# A nanobody against a TonB family protein

Target, a TonB family protein from an Ignavibacteriales bacterium: MFGCCGSKEDQNVLYRGCGNSGTSVQLGEPIIVVEFISVTEDTSFYELPKIVSGIVALQSKIKYPDNARRSMIEVKVHVSVDLDSLGKIENCKLLKGIDPECDSATIDGIKKQIFVPAKRKGISIKDTFAIVILFKLQ

Starting binder, a 114-residue nanobody: QVQLVESGGGLVQAGGSLRLSCAASGSDDVFVRMGWYRQAPGKQRELVAAIEDLDKLKYADSVKGRFTLSRDNAKNTVYLQMNSLKPEDTAVYYCNVKTSREYWGQGTQVTVSS

Predicted starting complex, target first:
Amino acid sequence: MFGCCGSKEDQNVLYRGCGNSGTSVQLGEPIIVVEFISVTEDTSFYELPKIVSGIVALQSKIKYPDNARRSMIEVKVHVSVDLDSLGKIENCKLLKGIDPECDSATIDGIKKQIFVPAKRKGISIKDTFAIVILFKLQ
Amino acid sequence: QVQLVESGGGLVQAGGSLRLSCAASGSDDVFVRMGWYRQAPGKQRELVAAIEDLDKLKYADSVKGRFTLSRDNAKNTVYLQMNSLKPEDTAVYYCNVKTSREYWGQGTQVTVSS
Repeated sequence: MFGCCGSKEDQNVLYRGCGNSGTSVQLGEPIIVVEFISVTEDTSFYELPKIVSGIVALQSKIKYPDNARRSMIEVKVHVSVDLDSLGKIENCKLLKGIDPECDSATIDGIKKQIFVPAKRKGISIKDTFAIVILFKLQ
Repeated sequence: QVQLVESGGGLVQAGGSLRLSCAASGSDDVFVRMGWYRQAPGKQRELVAAIEDLDKLKYADSVKGRFTLSRDNAKNTVYLQMNSLKPEDTAVYYCNVKTSREYWGQGTQVTVSS
């Protein structure tokens, strides 16, 4: 359905096209959903990295961009992270560019974190894994 | 949910070549791993080749230098070029892809005759 009469300046309101019934729907609360994904095919006794301060720390460092929220943009940002055996980030790269502001917010938030390294049989190892950040409006 | 369509298997003489194809559809997620496993009769399924993290290639030792894995990101398709085929390469080849979940193809038979 083509929207032919909305106002872009009222970004917390969803417009449902042109019509006499012009129903406003308020945007839900912005939330950041975090998922860690193992990339290695060898999962024998493997433990994914963790954030030392927990997932909430990452959520607090990733802000839903105002322009994205106003434009009703909900996206998943996929990032590859290379960690050494001490949990230091050696590389952090975007796997797919979606929305520049969400992409930047995600990368910046991840780079501020301290990680517990991946483990195999309780021994810290170098690892590459993926983090998926969902920008969602509830 | 992800659907996998495998193609390219068949019968070939030793020393010949085949090209396997696996197209993944039904998901907007990034596939953090795509590749091929194989299972010969009476043997366990084993990794043949995988692309991890979009650009990190891994090969079984038995196929290095003979097999080449490549990916078409626009089509979510992974290809396995198999050259200098040996009777020992005879197996059912399974496509494998991973997002937050792992998906397997139904398998395609590759038979290499002497």

The site combined a stretch of the target's β-sheet with an adjoining loop, Ser38 to Glu41. Its hydrophobic residues Ile37, Val39 and Leu95 lay among polar and charged ones, including Lys76, His78, Ser80, Asp82, Lys93 and Thr128. All three binder CDRs made contact. Nanobody positions are numbered sequentially, without an antibody numbering scheme.

Every structure and outcome here was computed, and none was measured. Each design was built on and compared with the template, meaning the best design up to that point.

## The CDR loops across the site

Predicted affinity for the V32Q/L54P/S100H design fell sharply. In the template, binder Val32 rested against target Val39, binder Leu54 against target Leu95, and binder Ser100 against target Ile37. The variant could not be placed reliably, so its contacts were unknown. Losing two hydrophobic side chains or constraining CDR2 with proline may have hurt, but no single substitution could be blamed.

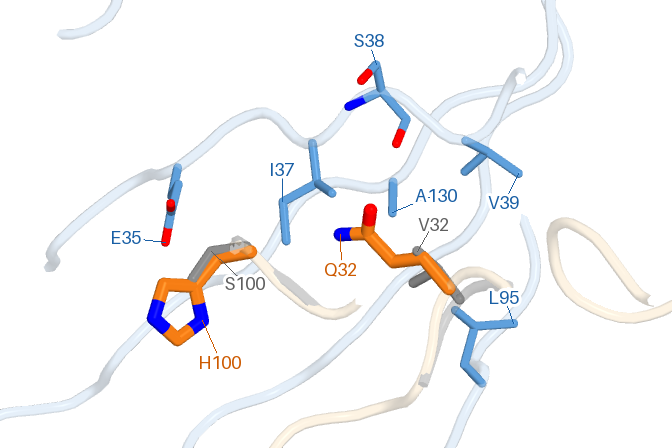
V32Q and S100H overlaid on the template's pose, with old side chains gray, new ones orange, and target residues including Ile37, Val39 and Leu95 blue. Only one of the repeated predictions is pictured each time, with dashes for its possible hydrogen bonds; a bond that most other predictions lack is treated as absent in the text.

With D29S/D53E in the binder, modelled binding worsened greatly, and no dependable pose emerged. Binder Asp29 had formed a salt bridge with target Lys76, while binder Asp53 had paired with target Lys93 and hydrogen-bonded to target Ser80. Serine lacks the charge for the first pairing, and the longer glutamate may have fitted poorly at the second.

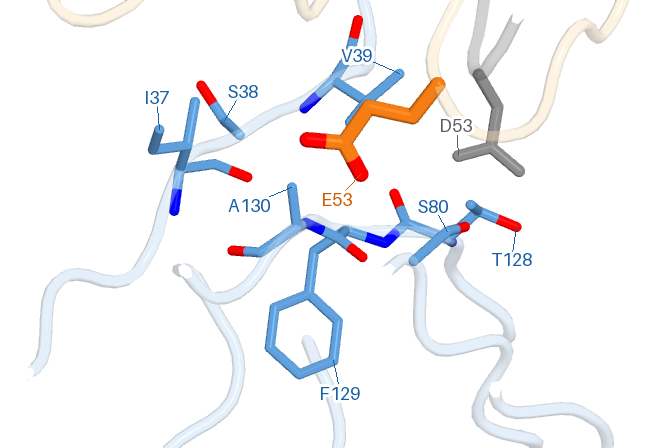
D53E overlaid on the template's pose, near target Val39, Ser80 and Thr128.

T99I brought a steep decline from the template in predicted affinity. Binder Thr99, in CDR3, had only grazed target Ile37, and the isoleucine design had no trustworthy pose. The contacts did not explain the loss, although an effect on the loop's own shape was possible.

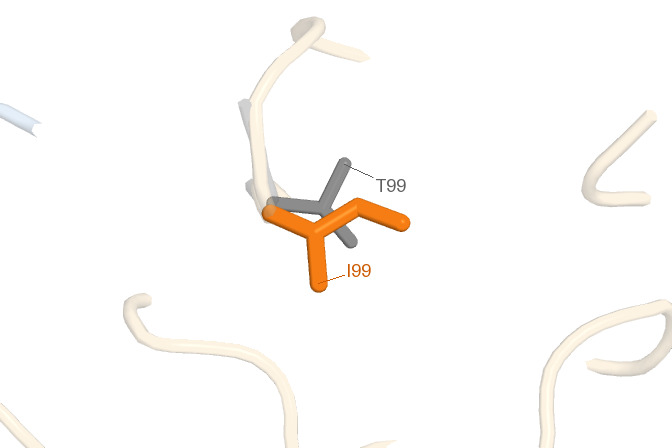
T99I overlaid on the template's pose, with no target residue close enough to draw.

Next came K56R, and the result was predicted to bind more tightly than the template. Binder Lys56, in CDR2, had made a salt bridge with target Asp82 and a hydrogen bond to target Thr128. Arginine kept both and also packed against that threonine, despite approaching the like charge of target Lys93. Its broad, flat guanidinium group probably covered this patch better. This design became the template.

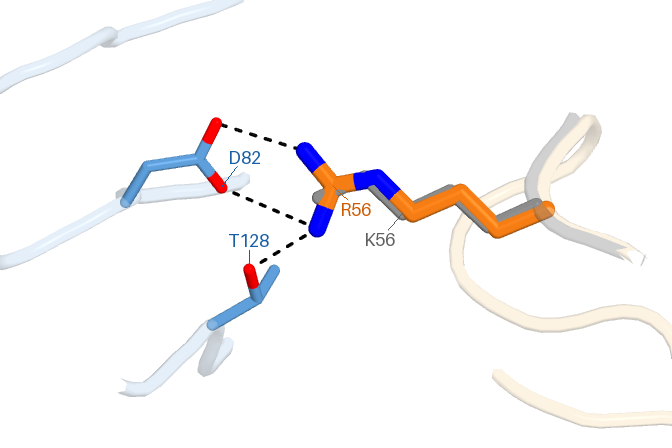
K56R beside target Asp82 and Thr128.

Against the new template, D29Q/R56Y/S100R was computed to bind far more weakly. It removed the charges behind the salt bridges from binder Asp29 to target Lys76 and from binder Arg56 to target Asp82. It also put a large side chain where binder Ser100 had merely brushed target Glu35 and Ile37. The lost pairings were a plausible cause, though there was no reliable complex to inspect.

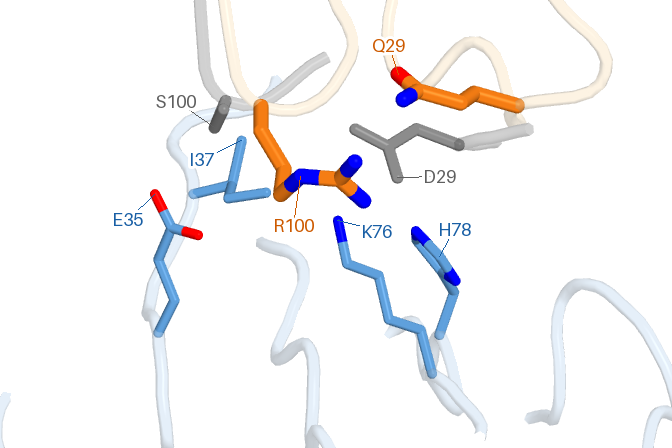
D29Q and S100R overlaid on the template's pose, near target Glu35, Ile37, Lys76 and His78.

Introducing D29E/V30R/V32I into CDR1 made the binder a much looser predicted partner, with no settled placement. Binder Val30 had nestled against target His78, Leu95 and Lys96, with a backbone hydrogen bond to the histidine. A long, positive arginine may have suited that spot poorly. The other substitutions were conservative, but could also have disturbed the contacts with target Lys76 and Val39.

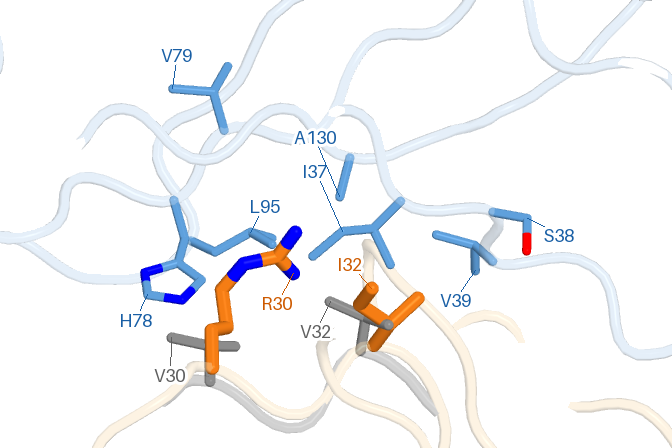
V30R and V32I overlaid on the template's pose, near target Ile37, Val39, His78 and Leu95.

Predicted affinity for K98Y/T99L dropped a long way. In CDR3, binder Lys98 had hydrogen-bonded to both the backbone and side chain of target Ser38, while binder Thr99 hardly reached the target. The variant's position was uncertain. Either removing the lysine's amino group or again making position 99 hydrophobic could have been responsible.

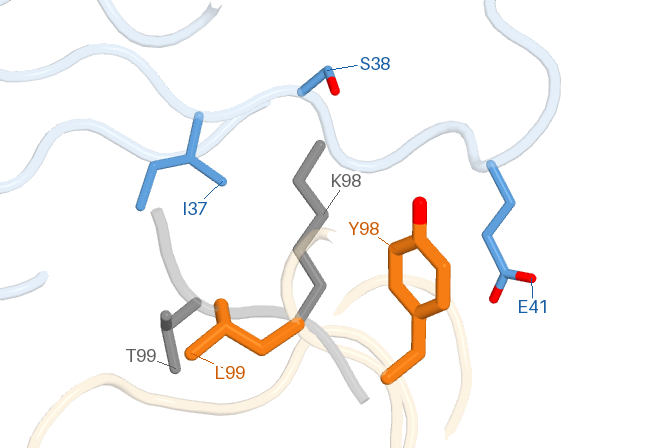
K98Y and T99L with target Ile37, Ser38 and Glu41.

## CDR2 and the surface around target Ser80

With F31P/D53L/L54Q, modelled binding improved. Binder Asp53 had bonded to target Ser80 and Lys93, but sat close to the like charge of target Asp82. Leucine gave up those bonds and spread over target Val39, Ser80, Leu95 and Thr128 through Ala130. Binder Gln54 exchanged the old packing against target Leu95 for hydrogen bonds to target Ser80 and Asn91.

Binder position 31 had no persistent contact before or after, although neighboring Val32 now reached target Ile37. Relief of charge repulsion and better packing were plausible contributors, but their shares could not be separated. All three substitutions were carried forward.

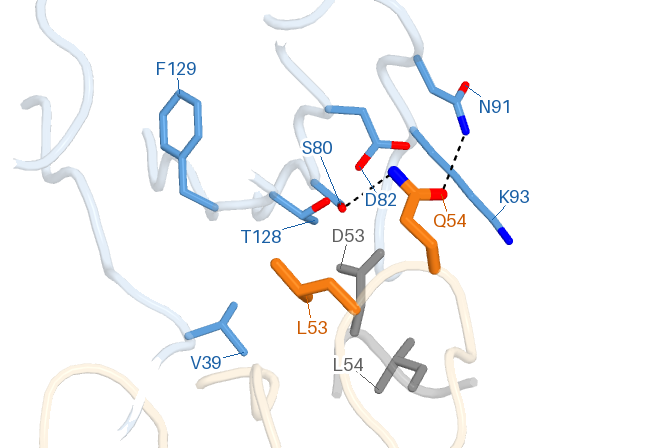
D53L and L54Q among target Val39, Ser80, Asp82, Asn91, Lys93 and Thr128.

L53Q/K98F produced a large decline in predicted affinity. Binder Gln53 hydrogen-bonded to target Ser80 and the backbone of target Phe129, but lost the leucine's packing against target Val39, Thr128 and Ala130. Binder Phe98 only skimmed the surface and could not replace the lysine's hydrogen bonds to target Ser38. A new salt bridge from binder Arg33 to target Glu41 apparently did not compensate.

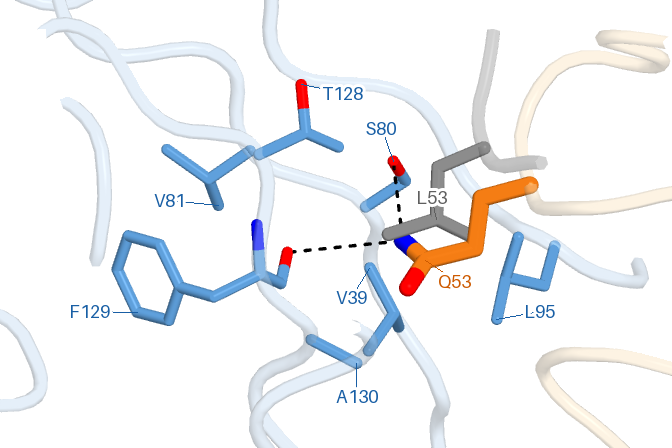
L53Q with target Val39, Ser80, Leu95 and Thr128 through Ala130.

The next design, E52K/L53T, was predicted to be a tighter binder than the template. Binder Lys52 kept the glutamate's contact with target Val39 and added a salt bridge to target Glu41. Binder Thr53 covered less surface than leucine, but stayed against target Ser80 and Leu95 and hydrogen-bonded to the serine.

Nearby, binder Arg33 regained a hydrogen bond to the backbone of target Thr40, while binder Tyr37 lost contact with target Glu41. Reversing a charge beside that glutamate was a reasonable explanation for the gain, though it was not tested alone. This design became the template.

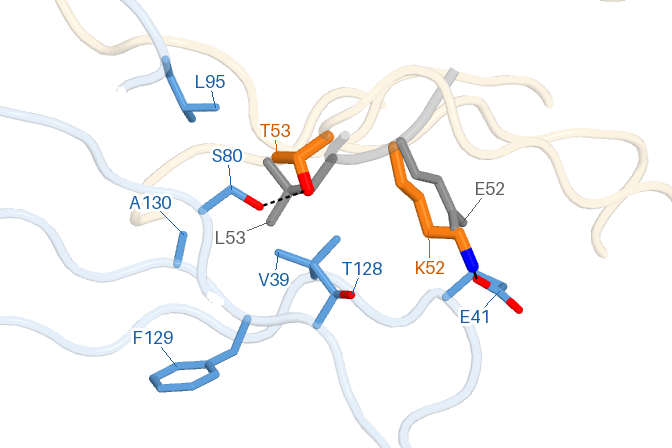
E52K and L53T near target Val39, Glu41, Ser80 and Leu95.

## The target's Glu41 loop and the CDR1 contacts

Compared with that template, R33K/K52I was computed to bind more weakly. Binder Arg33 had hydrogen-bonded to the backbone of target Val39 and Thr40. Lysine kept only the Val39 bond, while forming a salt bridge with target Glu41. Binder Ile52 lay against target Val39 and Thr128 but gave up its predecessor's salt bridge. Simply keeping a positive partner for the glutamate therefore seemed insufficient.

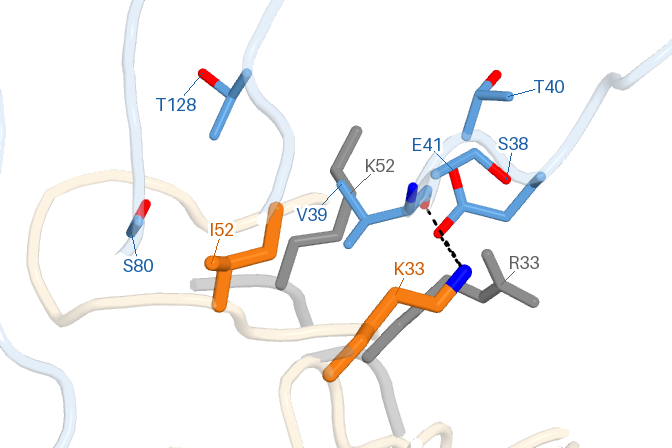
R33K and K52I with target Val39, Thr40, Glu41 and Thr128.

Building in V30A/K58R gave the target a looser predicted partner. Binder Ala30 retained the backbone hydrogen bond and packing with target His78, but no longer reached target Leu95 or Lys96. Binder Arg58 turned the lysine's simple contact with target Glu41 into a salt bridge. The lost CDR1 packing may have outweighed the added charge pair.

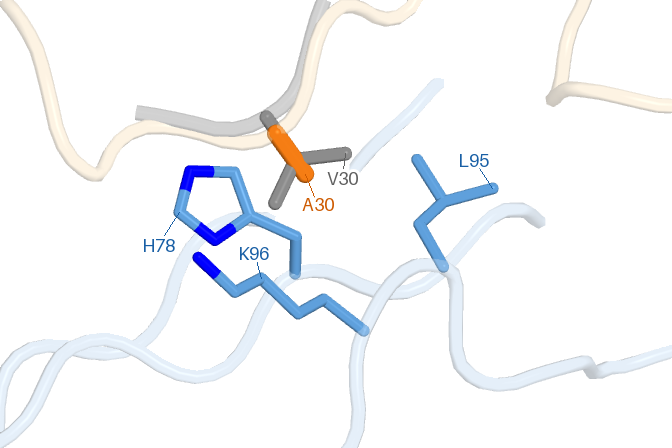
V30A beside target His78, Leu95 and Lys96.

Predicted affinity for K52N/R56K/K58H went down. Binder Asn52 still touched target Val39 but had no salt bridge to target Glu41, which binder His58 now scarcely reached. Binder Lys56 held neither of the arginine's bonds to target Asp82 and Thr128, although lysine had made both in the starting design. CDR2 probably suffered from engaging the acidic residues less well.

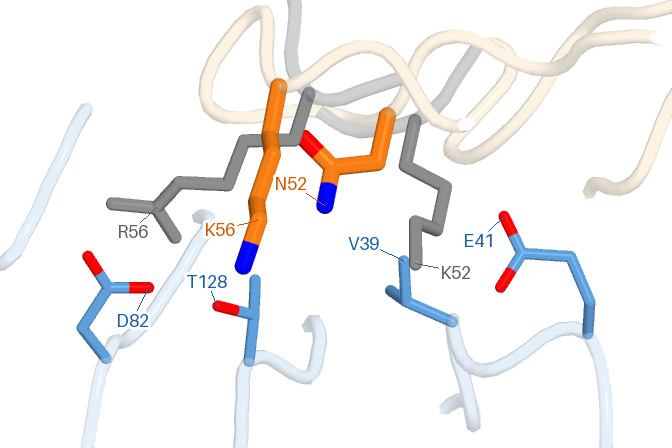
K52N and R56K with target Val39, Glu41, Asp82 and Thr128.

With R33Y/K52I/R56G, modelled binding worsened severely, leaving no credible pose. The replaced binder residues had held the backbone of the target's loop and paired with target Glu41 and Asp82. Removing all of these positive side chains together probably left too little polar anchoring.

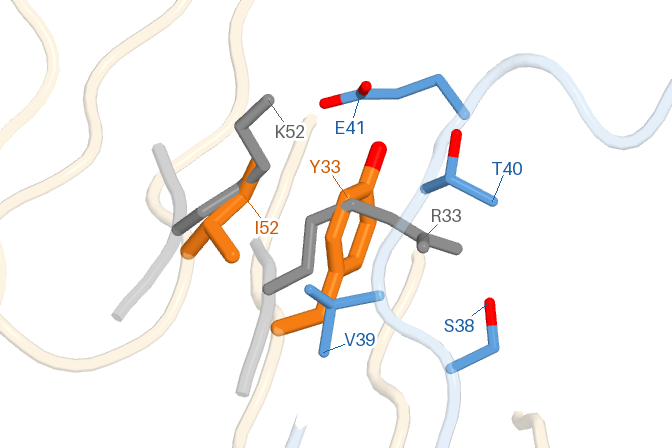
R33Y and K52I with target Ser38 through Glu41.

## Around target Asp82 and Ile37

T53L/Q54K/R101N showed no real departure from the template in predicted affinity. Binder Leu53 traded the threonine's hydrogen bond to target Ser80 for packing against target Val39 and Thr128. Binder Lys54 replaced the glutamine's hydrogen bonds to target Ser80, Asp82 and Asn91 with a salt bridge to the aspartate.

Meanwhile, binder Arg56 lost its own bridge to that aspartate, and binder Lys98 lost its bonds to target Ser38. Binder position 101 made no lasting contact in either form. Gains and losses appeared to cancel, and the template was retained.

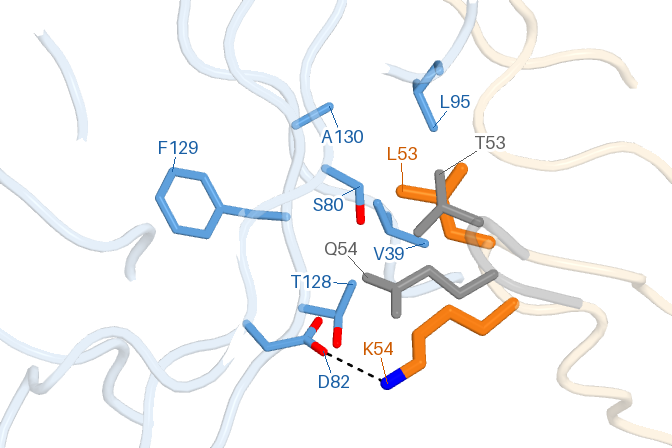
T53L and Q54K near target Val39, Ser80, Asp82, Leu95 and Thr128.

D29T/V32T was evaluated next and was predicted to be a far looser binder. Threonine removed the charge that binder Asp29 had offered target Lys76, and introduced a hydroxyl where binder Val32 had met target Ile37 and Val39. Both changes looked chemically unfavorable, but the design could not be positioned with confidence.

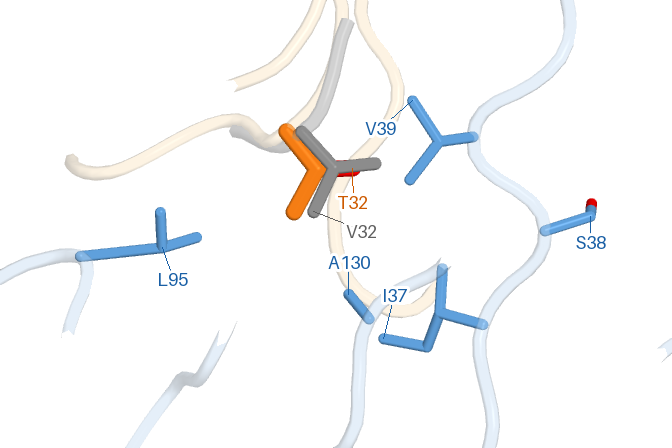
V32T overlaid on the template's pose, near target Ile37, Val39 and Leu95.

Set against the template, V32F/Q54N was computed to bind more weakly. Binder Phe32 kept the valine's contacts and extended to target His78, Leu95, Ala130 and Val132. The shorter binder Asn54 bonded to target Thr128 in place of Ser80, Asp82 and Asn91. Binder Val30 also lost its backbone hydrogen bond to target His78, and binder Arg56 its salt bridge to target Asp82. Wider hydrophobic contact apparently did not make up for the disrupted polar bonds.

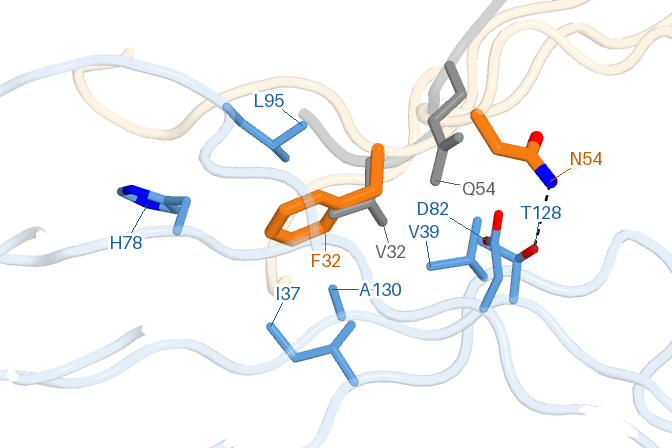
V32F and Q54N among target Ile37, Val39, His78, Asp82, Leu95 and Thr128.

## The interface as a whole

The best design was the template reached with E52K/L53T, which differed from the start by F31P/E52K/D53T/L54Q/K56R. Its predicted binding was far better than the starting nanobody's, and its interface was modelled with confidence.

Final sequence: QVQLVESGGGLVQAGGSLRLSCAASGSDDVPVRMGWYRQAPGKQRELVAAIKTQDRLKYADSVKGRFTLSRDNAKNTVYLQMNSLKPEDTAVYYCNVKTSREYWGQGTQVTVSS

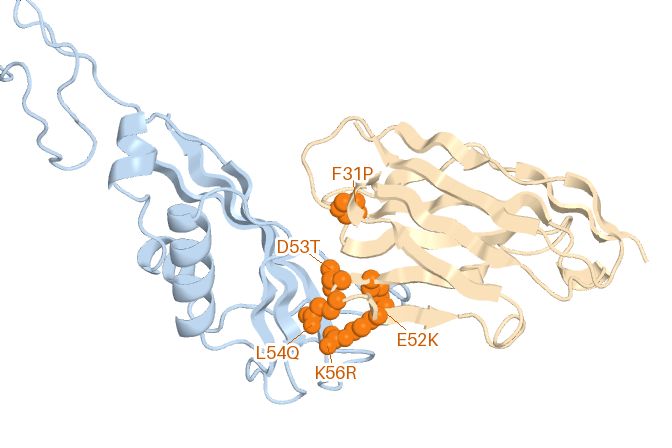
The whole final complex, with the target pale blue, the binder pale orange and the side chains that differ from the start shown as orange spheres.

In CDR1, the predictions favored the original contacts: aspartate at binder position 29 for target Lys76, compact hydrophobic valines at positions 30 and 32, and arginine at 33 for the backbone of target Val39 and Thr40. In CDR3, they favored binder Lys98 as a hydrogen-bond donor to target Ser38. Every design that altered one of these fared worse, though always with other substitutions present.

In CDR2, the predictions favored positive side chains facing the target's acids, with binder Lys52 at target Glu41 and binder Arg56 at target Asp82. Only the arginine's benefit was isolated. Binder position 53 accommodated uncharged threonine or leucine against target Leu95, and glutamine at binder position 54 suited the polar patch of target Ser80, Asp82 and Asn91.

The predictions argued against putting a larger hydrophobic residue in place of binder Thr99, stripping positive charge from CDR2, or adding contact area at the expense of established hydrogen bonds and salt bridges.